# Recognizing the β-sheet surface of ApaG with a helical minibinder

A β-sheet surface poses a mixed chemical problem: a partner must cover exposed nonpolar side chains while satisfying the hydroxyls and backbone groups among them. Here the surface belongs to protein ApaG from Photobacterium profundum, and the partner is a 63-residue minibinder. All structures and binding outcomes below are computed predictions, and none is an experimental measurement.

Target sequence: MSANSPPTIKCNVVTHYIEEQSEPNNQRYVFSYTITIRNLGKGSAKLLSRYWLITDANGKRLVIEGEGVVGEQPEIKMNEEYTYTSGTIIETPLGVMQGHYVMGTEDGETFKAEVSPFRLAIPNILH

Starting binder: VKRSKFGELLDHLVSLVAAEGEVGRALKEAEADGRASQEEIDDLRRRYDALSELVAEARRELN

On the binder's first helix, F6 rests against target S32, T85 and S86, L10 meets target Q21 and V30, and L13, V14 and V17 gather around target I89. At the end of the second helix, R59, L62 and the terminal N63 hydrogen-bond to the target strand running from S86 to I89.

Residues belong to the binder unless marked as the target's. Each trial modifies the baseline, meaning the best design so far.

## The binder's C-terminus

Trial 1 combines R60V and N63Q, which, per the model, probably impair recognition severely. In the baseline, R60 and N63 both lie against target I64, and N63 hydrogen-bonds to target Y33 and the backbone of target G87. The variant has no reliable placement, so its contacts cannot show which swap is responsible.

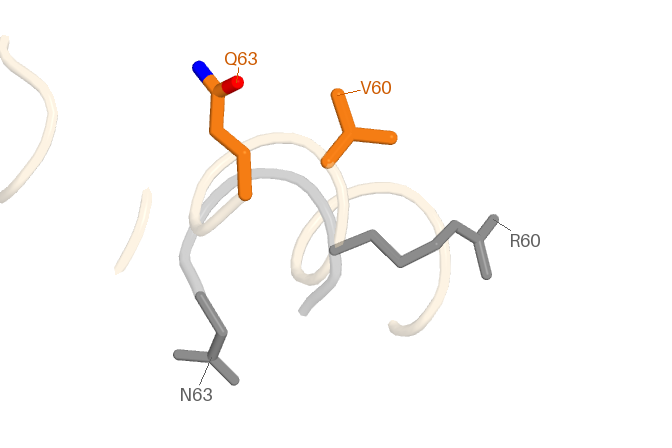
R60V and N63Q, with the old binder overlaid on the new pose, old side chains gray and new ones orange; target residues, blue elsewhere, are too distant to draw. Each close-up shows one of several predicted models, with close polar atoms joined by dashes; the discussion ignores those that don't recur across predictions.

Trial 2 makes N63Q alone, and the binder ends up with better predicted binding. Q63 keeps the contact with target I64, hydrogen-bonds through its side chain to target T88, and bonds through its backbone to target Y33 and W52. The extra methylene plausibly lets the amide and the chain end reach separate partners. N63Q enters the baseline, and the comparison implicates R60V in the preceding loss.

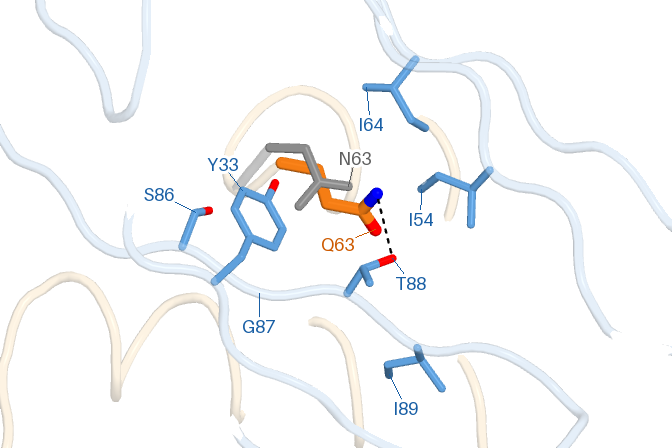
N63Q among target Y33, I54, I64 and the S86–I89 strand.

## Helix ends and flanking positions

In trial 3, judged against the baseline, F6Y with L62F confers greatly diminished predicted binding. F6 normally covers target T85 and S86, while L62 sits over target G87. Both replacements are larger and may crowd the strand, but the model cannot position this variant with confidence, and neither swap is isolated.

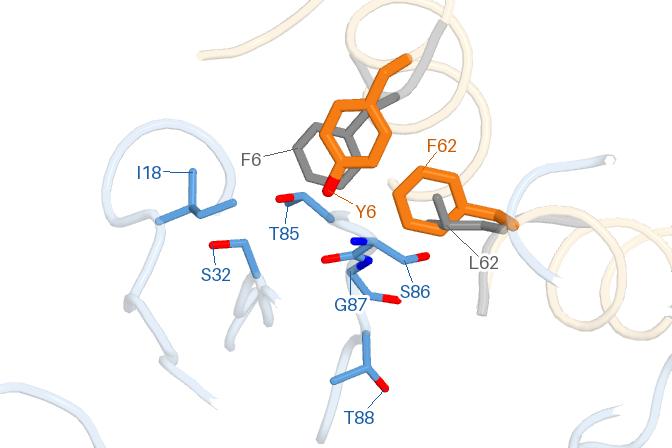
F6Y and L62F near target I18, S32 and T85–T88.

Trial 4 pairs S4I with Q63A, and the model estimates that binding falls sharply. S4 has no persistent target contact, whereas alanine at position 63 removes the amide that bonds to target T88. That loss is a reasonable suspect, although no dependable complex emerges to confirm it.

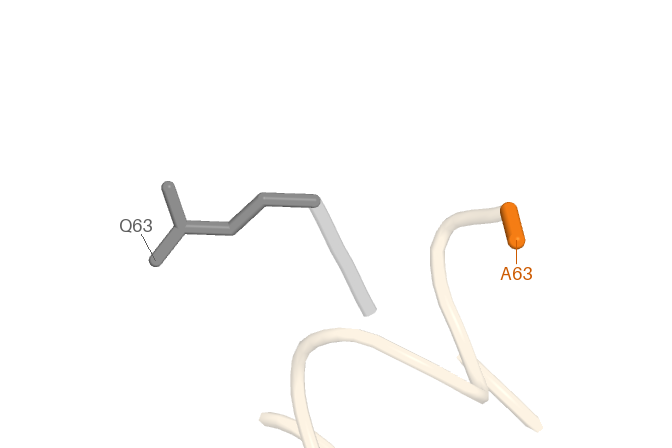
Q63A, with the old binder overlaid on the new pose and no target residue within drawing range.

Predicted affinity after A18D and L62Y, in trial 5, is reduced. Where A18 only grazes target R28, D18 forms a salt bridge with it, but also approaches the like charge of target E23. Y62 preserves the backbone bond to target S86 and adds a hydrogen bond to the backbone of target G87, while F6 gains contact with target I18. Repulsion, or the cost of stripping water from polar groups, may outweigh these additions.

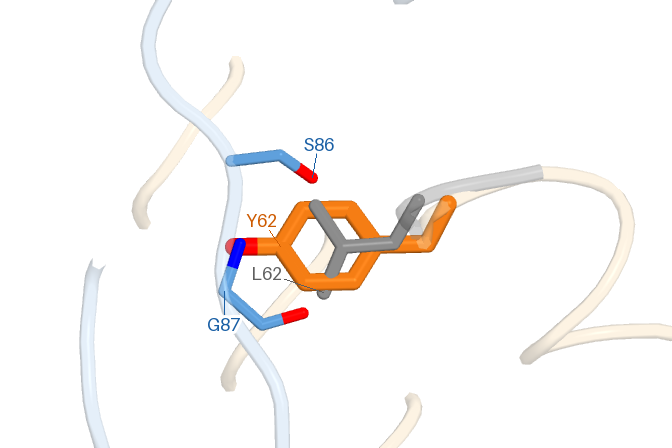
L62Y beside target S86 and G87.

Trial 6 introduces R3K and Y48F, which, per the model, probably weaken recognition greatly. Neither original residue holds a lasting contact with the target, and the variant's placement is uncertain. The contacts do not explain why such conservative swaps cost so much.

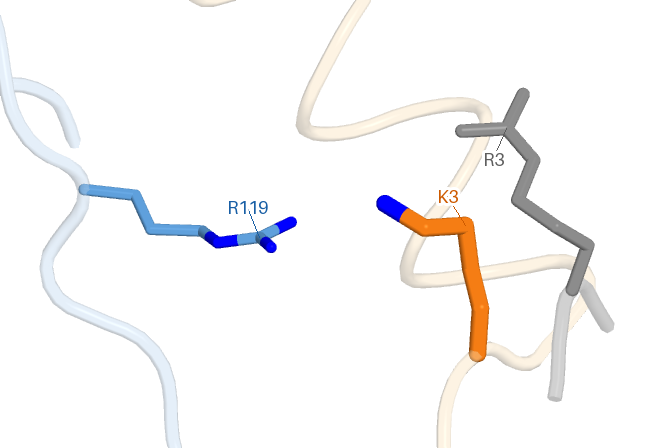
R3K near target R119, with the old binder overlaid on the new pose.

## The helical contact face and its surroundings

With F6Q, L13Y, V14T and R59W in trial 7, the binder ends up binding far worse in the model, with no well-defined arrangement on the target. In the baseline, L13 and V14 cover target I89, and R59 hydrogen-bonds to target T88 and the backbone of target I89. The swaps make the first helix's face more polar and replace a flexible hydrogen-bond donor with a rigid ring system. Any of them could contribute.

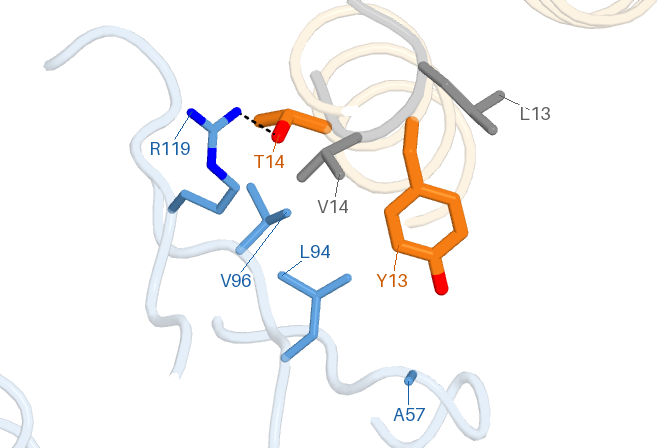
V14T and L13Y near target A57, L94, V96 and R119, with the old binder overlaid on the new pose.

In trial 8, L10M alone confers much poorer predicted binding than the baseline. L10 fits against target Q21 and V30, while the methionine variant finds no convincing docking position. Methionine is similarly nonpolar but unbranched and more flexible, a difference that this particular baseline appears to tolerate poorly.

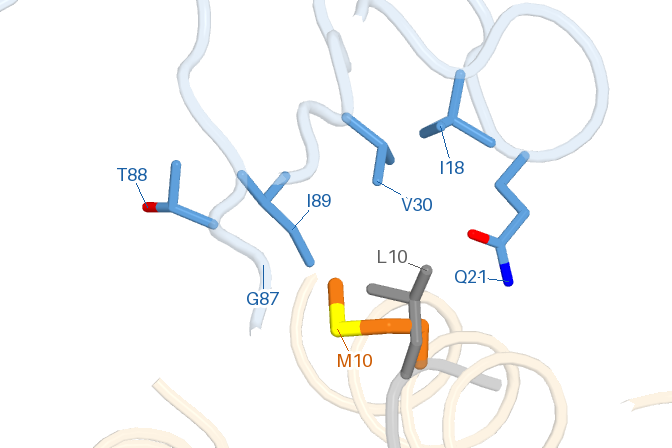
L10M with target I18, Q21, V30 and G87–I89.

For trial 9, the model estimates that E40T boosts binding. Neither glutamate nor threonine at this second-helix position engages the target consistently, so the contacts offer no explanation. Removing a negative charge may help indirectly. E40T is carried forward.

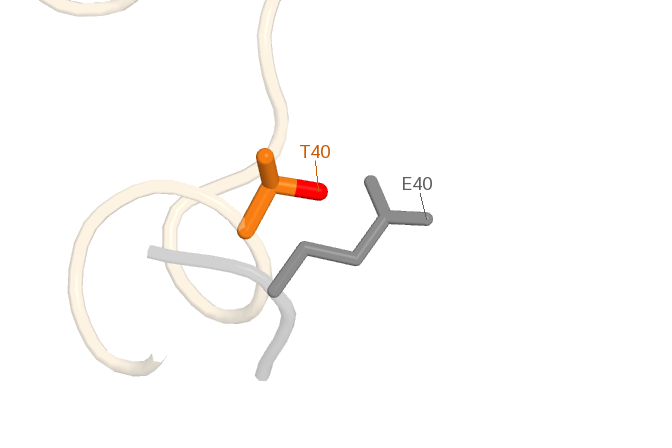
E40T, with no target residue near enough to show.

Expected affinity after trial 10, which combines F6E, D11Q, R59F and Q63N, is greatly reduced. The swaps put a charge where F6 covers the sheet, alter the hydrogen-bond partner of target Q21, remove the donor groups of R59 and undo the favorable N63Q. Without a trustworthy bound structure, their effects cannot be separated.

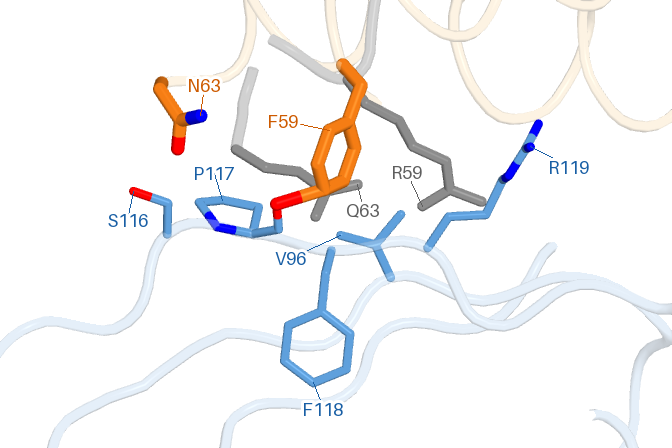
Q63N and R59F near target V96 and S116–R119, with the old binder overlaid on the new pose.

Trial 11 brings K5L and E8R, which, per the model, probably enhance recognition. K5 has no stable partner, but L5 settles against V70 in a target loop, plausibly extending the nonpolar interface. Position 8 makes no regular contact before or after, although its charge reversal could also matter. Both swaps join the baseline.

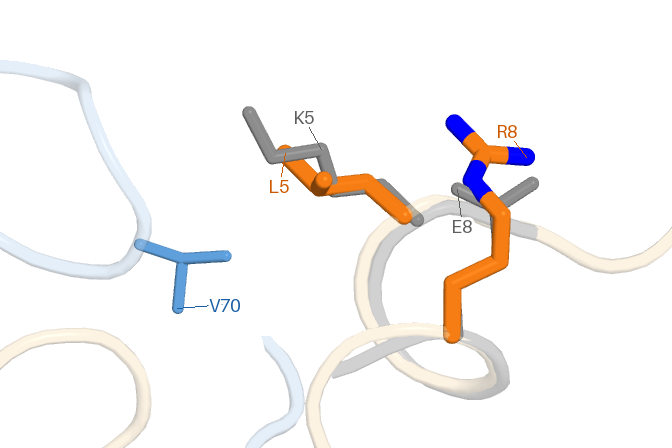
K5L and E8R with target V70.

## Across the sheet and along its edges

As for A18D with R60Y in trial 12, the binder ends up with worse predicted binding. D18 again bridges to target R28 while lying near target E23. Y60 retains the backbone bond to target R50 and reaches target G66. Elsewhere, F6 gains target S32 and G87, but V14 loses target V30. Both trials containing A18D fall short, which suggests that aspartate suits this mixed-charge edge poorly, though it is never tested alone.

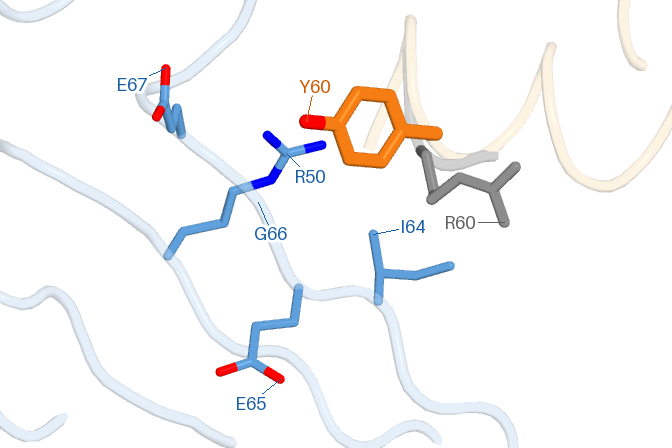
R60Y beside target R50 and I64–E67.

In trial 13, F6G confers roughly unchanged predicted binding relative to the baseline. The ring's contacts with target T85 and S86 disappear, and glycine merely brushes target V70. L10 trades target Q21 for target G87, and R59 loses its bond to target T88. The ring thus seems dispensable in this background, but with no gain from removing it, F6 stays.

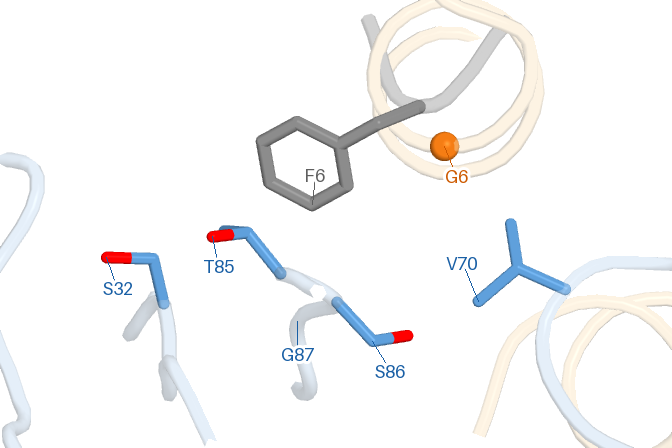
F6G with target S32, V70 and T85–G87.

Trial 14 joins L10M and R60V, and the model estimates a slight rise in binding. M10 keeps target V30 and exchanges target Q21 for target G87. V60 preserves the bond to target R50, which uses the binder's backbone and needs no arginine. Both swaps were unfavorable earlier, so their effect seems to depend on each other or on the intervening changes. The pair is retained.

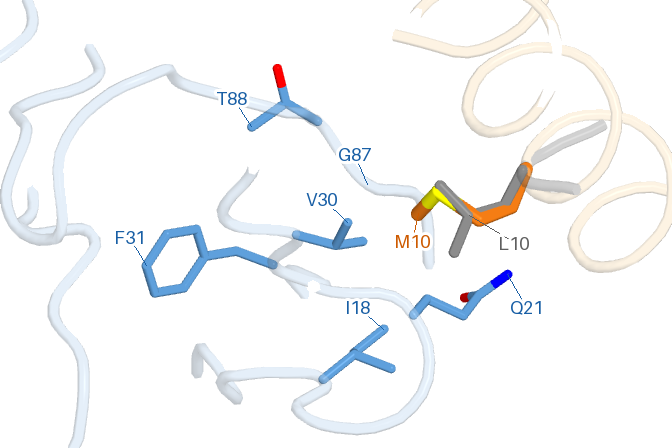
L10M among target I18, Q21, V30, F31, G87 and T88.

Computed affinity after L13Y and L62W, in trial 15, drops steeply. The original leucines lie against target I89 and G87, respectively, and the variant cannot be placed reliably. Large aromatic rings may prevent the helices from approaching this strand closely, an inference consistent with the earlier aromatic swaps at both positions.

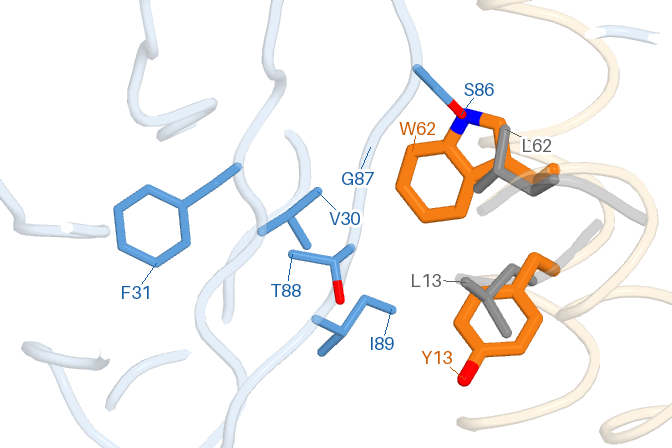
L13Y and L62W near target V30, F31 and S86–I89.

## The binder's outer surface

Per the model, D33E in trial 16 probably leaves recognition intact. This loop position keeps its charge and has no sustained target contact in either form. A hydrogen bond from R25 to target N26 is lost at little apparent cost. The baseline keeps D33.

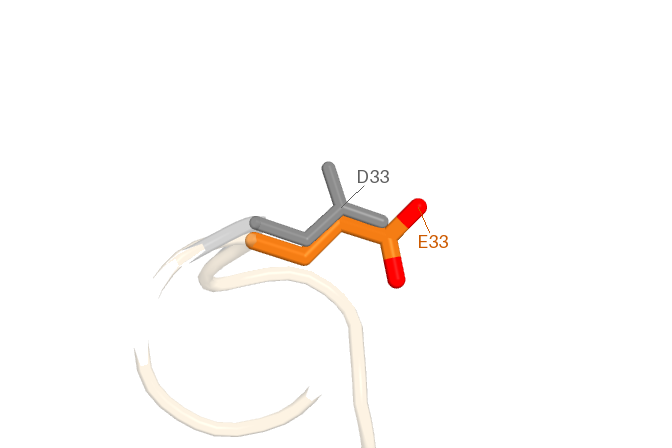
D33E, with no target residue close enough to appear.

With E22K, R35A, E53V and L54K in trial 17, the binder ends up binding better in the model. None of these positions touches the target steadily before or after, so direct contacts do not account for the gain. The set makes the binder's net charge less negative and may alter helix stability, but no single swap can take the credit. All four are kept.

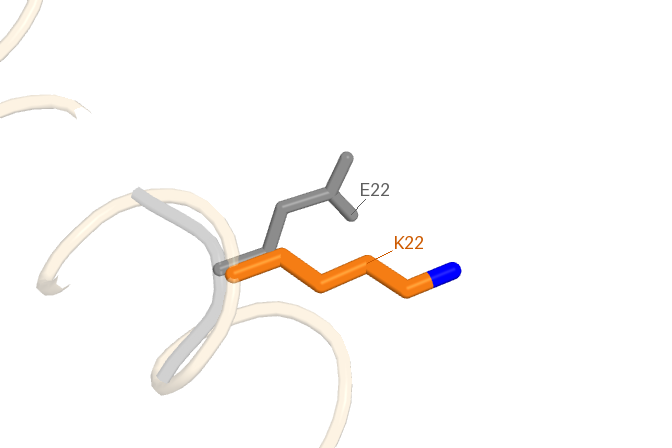
E22K, with no target residue in drawing range.

## What the ApaG surface asks of a binder

The best design comes from trial 17 and carries K5L, E8R, L10M, E22K, R35A, E40T, E53V, L54K, R60V and N63Q. It is predicted to bind far better than the starting design, and its interface is modelled with confidence.

Final binder: VKRSLFGRLMDHLVSLVAAEGKVGRALKEAEADGAASQETIDDLRRRYDALSVKVAEARVELQ

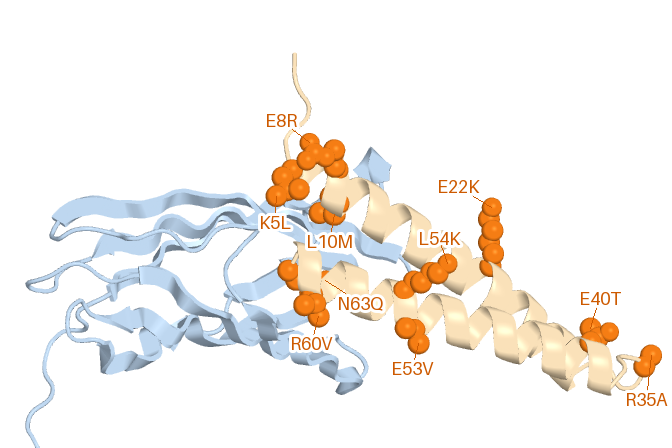
The final complex, with the target pale blue, the binder pale orange and side chains that differ from the start shown as orange spheres.

The predictions favor a largely aliphatic face on the first helix: L13, V14 and V17 around target I89, leucine or methionine at position 10 against target V30 depending on background, and L5 reaching target V70. D11 and R25 supply polar partners for target Q21 and N26. F6 covers target T85 and S86, yet can be removed with little predicted effect.

At the C-terminus, the clearest preference is for glutamine at position 63, bonding to target T88 while its backbone meets target Y33 and W52. The favored design also keeps R59 as a donor to the backbone of target I89, a leucine at position 62 over target G87, and a backbone bond from position 60 to target R50.

The predictions disfavor designs with aromatic residues at positions 13, 59 or 62, or aspartate at position 18, although all of this evidence comes from combined swaps. Away from the interface, several gains accompany the removal of glutamates, which hints that a less acidic binder suits this target. Added contacts alone do not ensure better predicted binding, and a swap rejected in one background can merit another trial in the next.